The starting design is a nanobody aimed at TonB, a bacterial energy transducer. The structures and binding outcomes described here are all computed, and none has been measured.

Target sequence: MPPRSDASHLNNPAPAYPALSRRLSEQGQVLLNVYILANGAVGEINLRRSSGYPRLDEAAMAAVQRWRYLPARRGGEPIPFWYVQPIIFALNR

Starting nanobody: QVKLEESGGGLVQAGGSLRLSCAASGSVSSLNYVGWFRQAPGKEREFVADIDTGDGNTYYADSVKGRFTIYRDNYKNTVYLQMNSLKPEDTAVYYCNAINLNTGLQYWGQGTQVTVSS

Predicted complex (target, then binder):
């Protein structure tokens, strides 16, 4: 059973859009590899694919580091697991 | 489940070309990105390229832009990596990778060796 970040009780806030990135109109998608521990906490994060903008990549990693997940399960037991988390930075106009 | 099988690796002289194939089977309709990573001896695995199975957009590491082309044959659930103008620094084991963004699961193939001699 795969991990989940979107259960209503987890309250995982989106990354803050960096002010300089907003001013420079930097947008894109970051794909993160997230090591989710058996207790649902984030253990390690690295980039699966960069947005093309290091500032956006760093903002995504900083936010997700504080997220909580429902952990993966094997035979009913929570297990640590590598999970791919997309983060989208888009400017609404 | 998803199973990925790579093929097409081998030995080639610098300046030459190879085409890698990654055949996906199983629950393949749920895959959002399929692509390639590589790992040279003593180095960490690095992103090479992937393709969005929905809109066909492609993404490349800077080190391979203009030399490698990723493309997909939807009928065969196969993704290809055309590698041109190969350099000795492209020598690595190349791994197919696929992602289901709805579940966050990713899948890896067994790897195929590419060796570029000078």
């Amino acid at each position: 059973m795969p991990p989940r970040s979107d259960a209503s009780h987890l309250n995982n806030p989106a990354p803050a859009y960096p002010a300089l990135s907003r001013r420079l109109s930097e947008q894109g998608q970051v794909l993160l590899n997230v090591y989710i521990l058996a207790n649902g906490a984030v253990g390690e994060i690295n980039l699966r694919r960069s947005s093309g903008y290091p500032r956006l990549d760093e903002a995504a990693m900083a936010a997700v580091q504080r997220w909580r997940y429902l952990p993966a399960r094997r035979g009913g037991e929570p297990i640590p697991f590598w999970y791919v988390q997309p983060i989208i930075f888009a400017l609404n106009r | 489940q998803v199973k990925l099988e790579e093929s097409g690796g081998g030995l080639v002289q610098a300046g030459g070309s190879l085409r890698l194939s990654c055949a996906a089977s199983g629950s393949v309709s749920s895959l959002n990105y399929v692509g390639w990573f590589r790992q040279a001896p003593g180095k960490e695995r690095e992103f090479v390229a992937d393709i969005d199975t929905g809109d066909g957009n492609t993404y490349y590491a800077d080190s391979v832009k203009g030399r490698f082309t990723i493309y997909r044959d939807n009928y065969k659930n196969t993704v290809y990596l055309q590698m041109n103008s190969l350099k000795p620094e492209d020598t690595a084991v190349y791994y197919c990778n696929a992602i289901n963004l709805n579940t966050g699961l990713q899948y890896w193939g067994q790897g195929t060796q590419v060796t570029v001699s000078s």

Residues are numbered sequentially along each chain, with no antibody numbering scheme. The binder's CDR3 lies along a target strand, where G104 makes a backbone hydrogen bond with the target's V84. Nearby, binder residues Y33, F37, F47, D50, Y59, N97 and I99 gather around the target's R48 and R49, with D50 forming salt bridges to both.

Q: The binder's Q106, in CDR3, hydrogen-bonds to the target's N33 and packs against V84. Does Q106S give better predicted affinity than the starting design has?

A: No, about equal affinity, so the starting design remains the current lead. Serine keeps the bond to N33, rests against the target's W82 and pairs with its backbone. The pose shifts: the binder's R45 gains a salt bridge to E44, while its Y33 loses a hydrogen bond to Q29. Gains and losses seem to cancel.

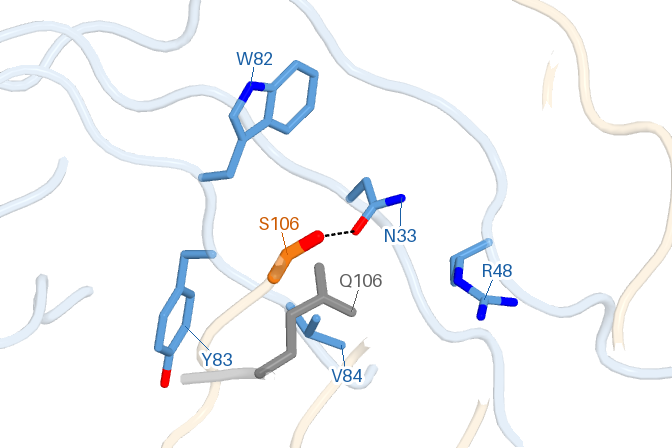
Q106S near the target's N33, W82 and V84, with the old side chain gray, the new one orange and target residues blue. These views use one predicted model apiece and draw its polar contacts as dashes; the text follows the consensus of the predictions, so the two can differ.

Q: The binder's G104 pairs with the target's V84 through its backbone. If you tried G104Y, what outcome for binding would you anticipate?

A: A steep predicted decline, with no reliable binding pose. Glycine allows backbone shapes and close approaches that tyrosine does not, so the loop as it stands may be unable to accommodate the ring.

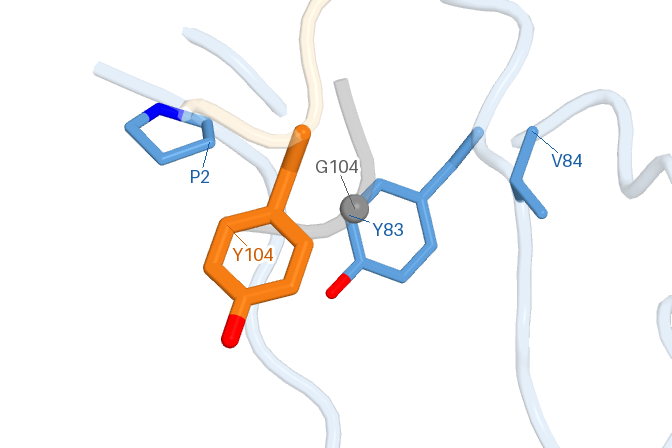
G104Y beside the target's P2, Y83 and V84.

Q: In CDR1, the binder's Y33 hydrogen-bonds to the target's Q29 and R49 and packs on L31 and R49. Y59, in CDR2, leans on R49, L101 on P86, and G104 pairs with V84. Should Y33H+Y59L+L101Y+G104D be considered a downgrade from the current lead?

A: Yes, a large predicted downgrade. No convincing complex emerges, and with all three CDRs altered, no single swap can be blamed.

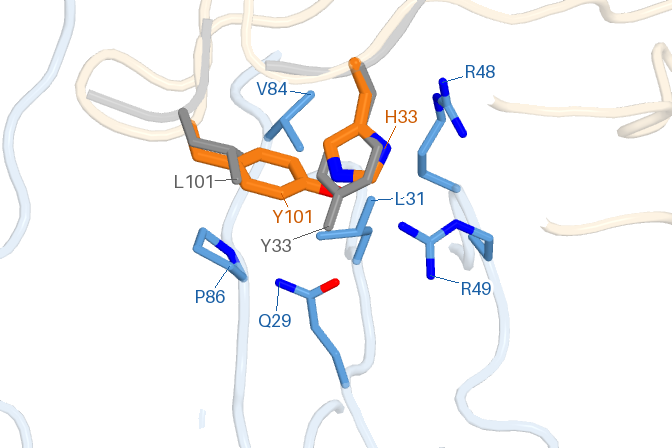
Y33H and L101Y, overlaid on the earlier pose, near the target's L31, R49 and P86.

Q: The binder's I99, in CDR3, packs against the target's R48 and V84. Is complex formation favored or disfavored by I99L?

A: Favored in the model, and this variant becomes the current lead. Leucine touches the same residues, and the binder's Q106 gains a hydrogen bond to R48. Moving the side chain's branch point outward may let its neighbors settle differently.

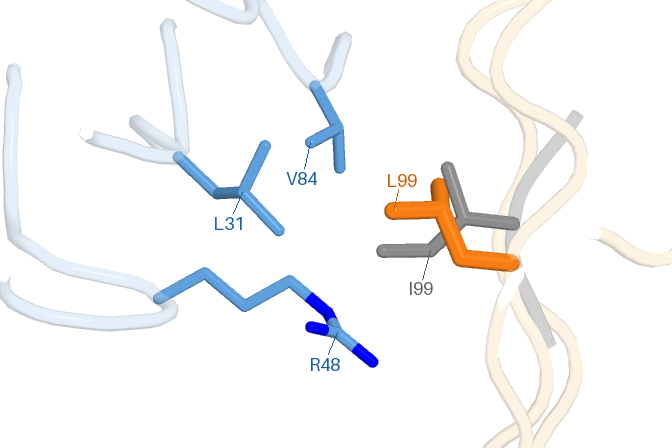
I99L among the target's L31, R48 and V84.

Q: The binder's Y33 touches the target's Q29, L31 and R49, L99 packs on R48 and V84, T103 grazes P2 and Y83, and G104 pairs with V84. Does Y33P+L99I+T103I+G104M improve predicted affinity over the current lead?

A: No, far poorer affinity, and the binder finds no dependable pose. Proline removes an aromatic ring and constrains CDR1, while methionine adds bulk to CDR3. Either could contribute.

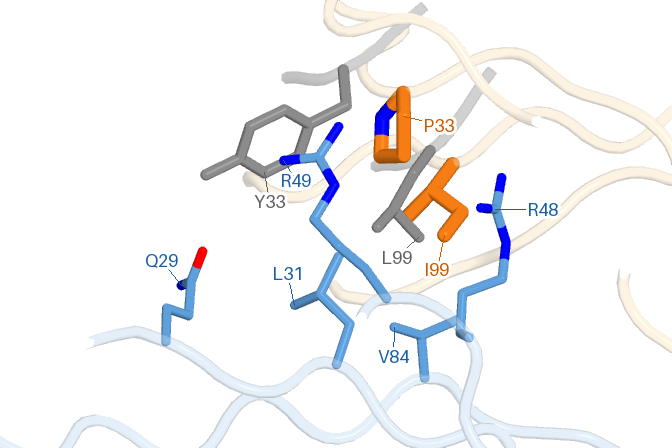
Y33P and L99I near the target's Q29, L31, R48, R49 and V84.

Q: The binder's L105, in CDR3, packs against the target's F81. What would you expect L105E to do to binding?

A: A sharp decline is predicted, with no trustworthy pose. Trading a greasy side chain for a charged one beside an aromatic ring may cost more than this version of the loop can afford.

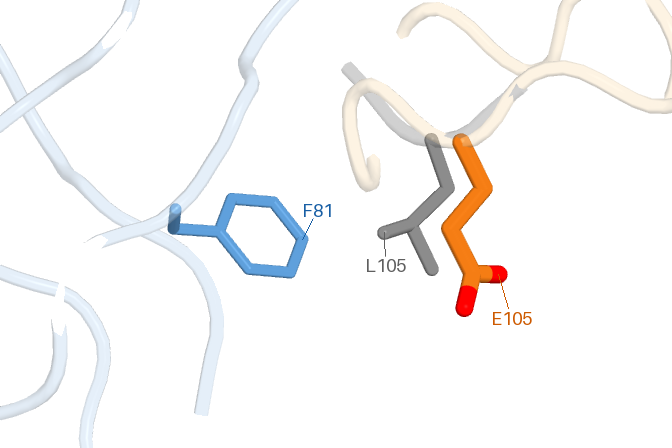
L105E next to the target's F81.

Q: In the current lead, which carries L99, the binder's Q106 hydrogen-bonds to the target's N33 and R48 and packs on V84. Is Q106S a downgrade here?

A: Yes, a severe one in the prediction, leaving no settled pose. The same swap was neutral alongside I99. Perhaps the leucine version depends on glutamine's bond to R48, which the shorter serine would struggle to reach.

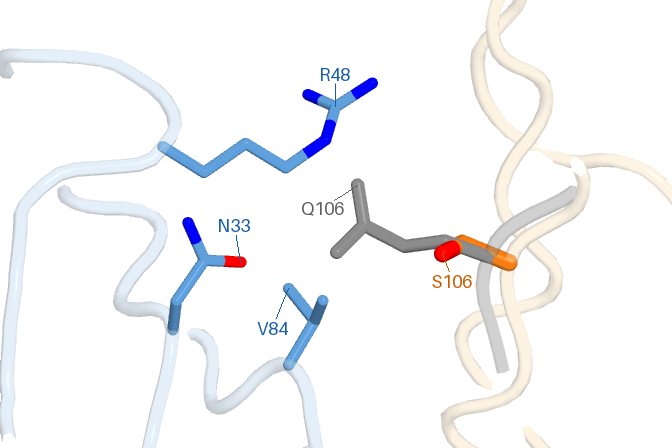
Q106S, overlaid on the earlier pose, with the target's N33, R48 and V84.

Q: The binder's L99 packs on the target's R48 and V84, G104 pairs with V84, L105 rests on F81, and Q106 contacts N33, R48 and V84. Does L99I+G104Y+L105E+Q106S favor or disfavor the complex?

A: The complex is predicted to be strongly favored, and all four swaps carry into the current lead. Y104 keeps the backbone bond to V84 and packs on the target's Y83, V84 and P86. S106 bonds to N33, packs on W82 and pairs with its backbone, while I99 and E105 keep their predecessors' contacts.

The pose shifts too. On the binder, R45 forms a salt bridge with the target's E44, F37 reaches N46 and N97 bonds to N33, while Y33 lets go of Q29 and L31, and F47 leaves R49. G104Y, L105E and Q106S have each done badly alone in some background, so the gain appears cooperative. Serine with I99 may allow a placement that has room for the tyrosine.

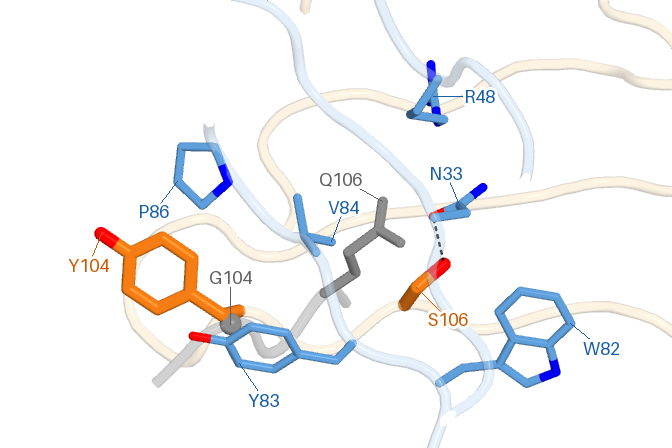
G104Y and Q106S along the target's N33, W82, Y83, V84 and P86.

Q: The restored I99 of the binder packs on the target's R48 and V84. Does I99V raise predicted affinity?

A: No, affinity is about equal, and the current lead stays. Valine keeps the same contacts, and the binder's Y33 again touches L31. Isoleucine's extra carbon seems dispensable here.

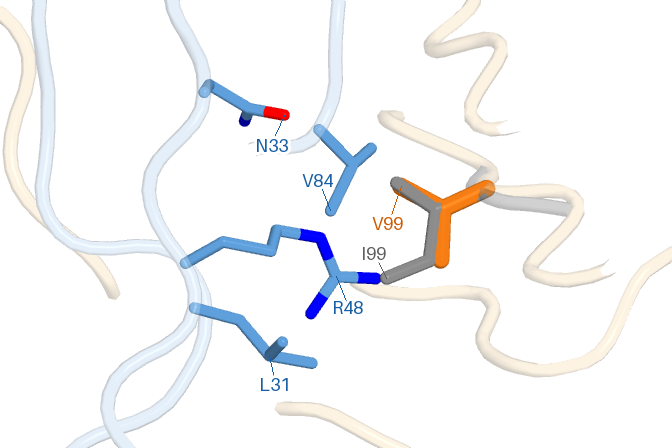
I99V among the target's L31, N33, R48 and V84.

Q: The binder's V34 and G35, in CDR1, only brush the target's R48. L101 now packs on L31, and Y104 lies on Y83, V84 and P86. What would you anticipate from V34A+G35R+L101I+Y104V?

A: A large drop in predicted binding, without a credible pose. Valine cannot cover as much surface as tyrosine, and a new arginine near the target's R48 could be repelled, but the trial does not separate these effects.

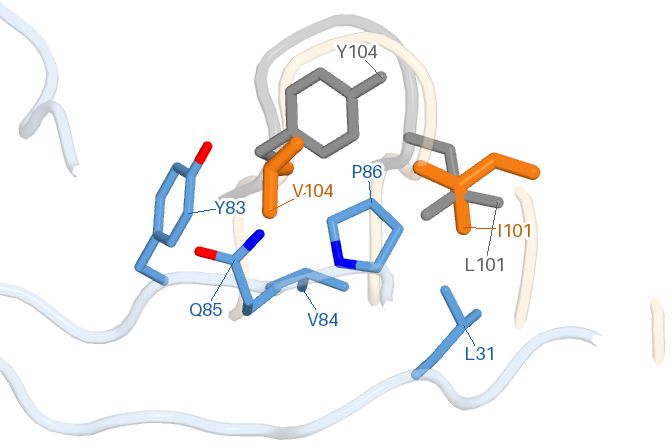
Y104V and L101I, overlaid on the earlier pose, near the target's L31, Y83, V84 and P86.

Q: The binder's D50, in CDR2, forms salt bridges with the target's R48 and R49, and N97 bonds to N33 and R48. Y104 covers Y83, V84 and P86, and S106 engages N33 and W82. Is D50Q+N97L+Y104T+S106M a step down from the current lead?

A: Yes, a long step down by prediction, with no clear pose. The swaps remove a negative charge, polar partners for N33 and an aromatic ring, and these losses probably compound.

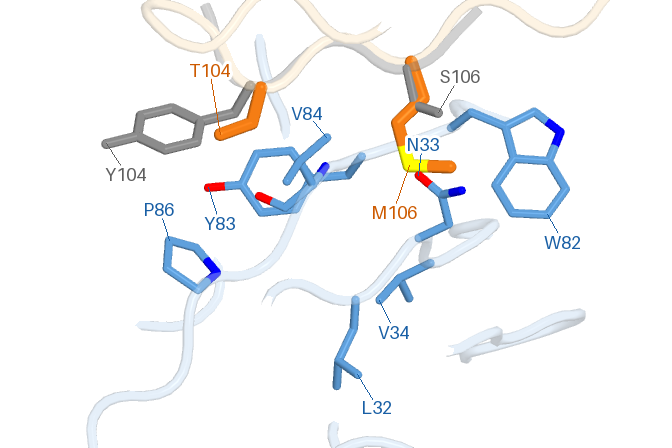
Y104T and S106M, overlaid on the earlier pose, near the target's N33, W82, Y83 and V84.

Q: The binder's L101, in CDR3, packs against the target's L31. Is complex formation helped or hindered by L101S?

A: Greatly hindered, in the model. Serine makes no lasting contact with the target. Since this is the only swap, the leucine-to-leucine hydrophobic contact looks important.

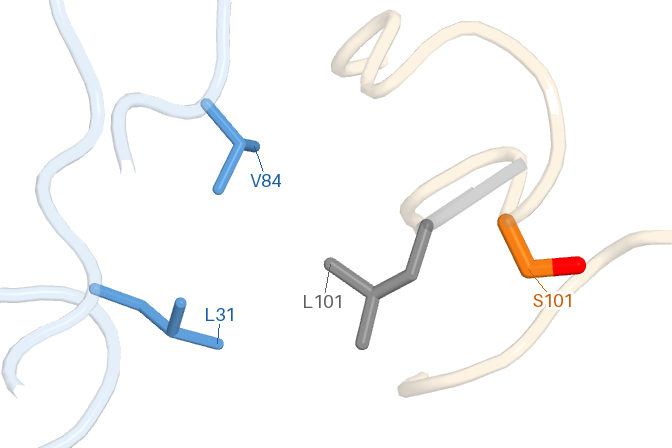
L101S near the target's L31 and V84.

Q: The binder's Y59 has no persistent target contact in the current lead. Does Y59M bring better predicted affinity?

A: No, much the same, and the swap is not kept. Methionine packs on the target's R49, and the binder's D50 adds packing against R48. These new contacts apparently contribute little.

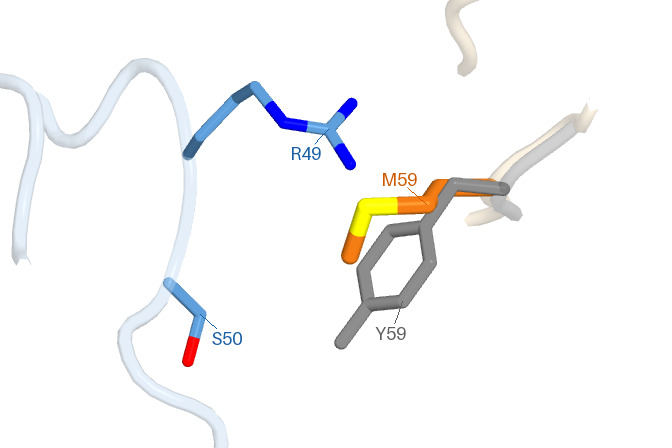
Y59M beside the target's R49 and S50.

Q: The binder's Y33 packs on the target's R49 and has a hydrogen bond to R48 involving backbone. If you tried Y33N, how would you expect binding to respond?

A: With a decline, according to the prediction. Asparagine only skims R48 and R49, and the binder's Y104 loses its packing on V84. The binder's W108 gains contacts with N33 and N46, and N97 a backbone bond to R48, but these seem not to replace a broad ring lying against an arginine.

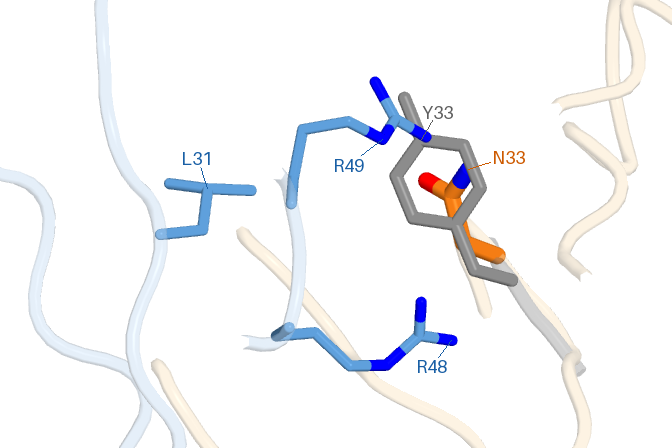
Y33N near the target's L31, R48 and R49.

Q: The binder's D52, in CDR2, makes no steady contact. I99 packs on the target's R48 and V84, E105 on F81, and S106 engages N33 and W82. Should D52N+I99V+E105P+S106A count as a downgrade?

A: Yes, a major predicted downgrade, with no reliable pose. I99V was tolerated alone, so suspicion falls on the others. Proline could distort the backbone where it pairs with the target, and alanine lacks serine's hydroxyl.

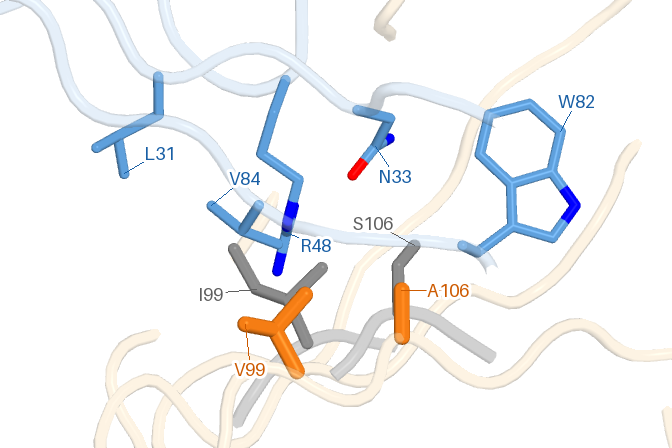
S106A and I99V near the target's N33, R48, W82 and V84.

Q: The binder's Y33 and D50 hold the target's R48 and R49, I99 packs on R48 and V84, and Y104 on Y83, V84 and P86. Is the complex favored or disfavored by Y33D+D50G+I99V+Y104F?

A: Heavily disfavored in the computation, which yields no convincing pose. The swaps at 99 and 104 are conservative, so losing both the ring and the original salt-bridge partner at the arginines is the likelier cause, though that is not isolated.

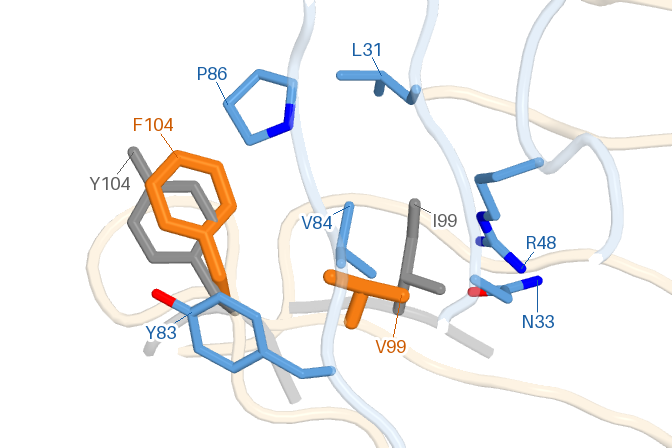
Y104F and I99V near the target's R48, Y83, V84 and P86.

Q: The binder's S106 hydrogen-bonds to the target's N33, packs on W82 and pairs with its backbone. Does S106N improve predicted affinity?

A: No, affinity is far poorer, and no dependable pose remains. Asparagine can also hydrogen-bond, so its size or geometry probably suits this arrangement badly.

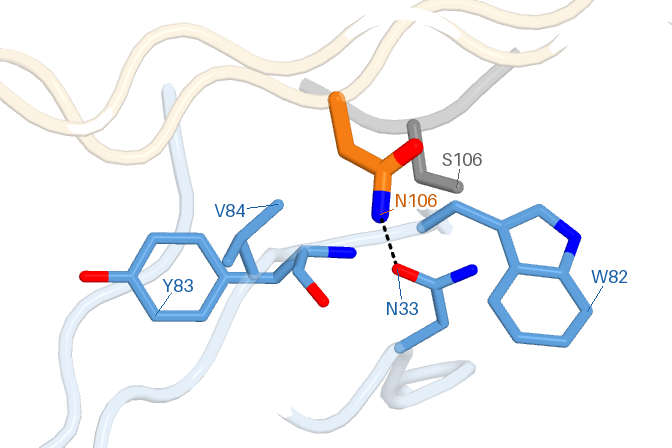
S106N among the target's N33, W82, Y83 and V84.

The best design overall is the starting nanobody with G104Y+L105E+Q106S, position 99 having returned to isoleucine. It is predicted to bind far better than the start, with moderate confidence in the modelled interface.

Final sequence: QVKLEESGGGLVQAGGSLRLSCAASGSVSSLNYVGWFRQAPGKEREFVADIDTGDGNTYYADSVKGRFTIYRDNYKNTVYLQMNSLKPEDTAVYYCNAINLNTYESYWGQGTQVTVSS

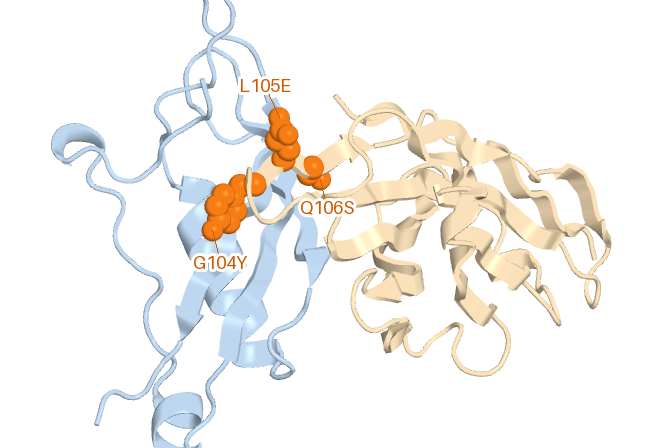
The whole final complex, with the target pale blue, the binder pale orange and side chains that differ from the start as orange spheres.

For this target, the predictions favor a CDR3 that pairs its backbone with the target's W82 and V84. On the binder, that goes with tyrosine at 104 covering Y83 and P86, glutamate at 105 against F81 and a small serine at 106 bonding to N33, adopted as a set. They also favor leucine at 101 against the target's L31, and isoleucine or valine at 99 against R48 and V84.

Around the target's R48 and R49, the favored binder keeps an aromatic ring at 33, an acidic side chain at 50 and a polar one at 97, although the last two were never changed alone. Its framework adds F37 against N46 and R48, R45 against E44 and W108 against W82, while position 59 has some latitude. The predictions argue against small polar replacements at 33 or 101, asparagine at 106, and assuming that a CDR3 swap will behave the same way once its neighbors change.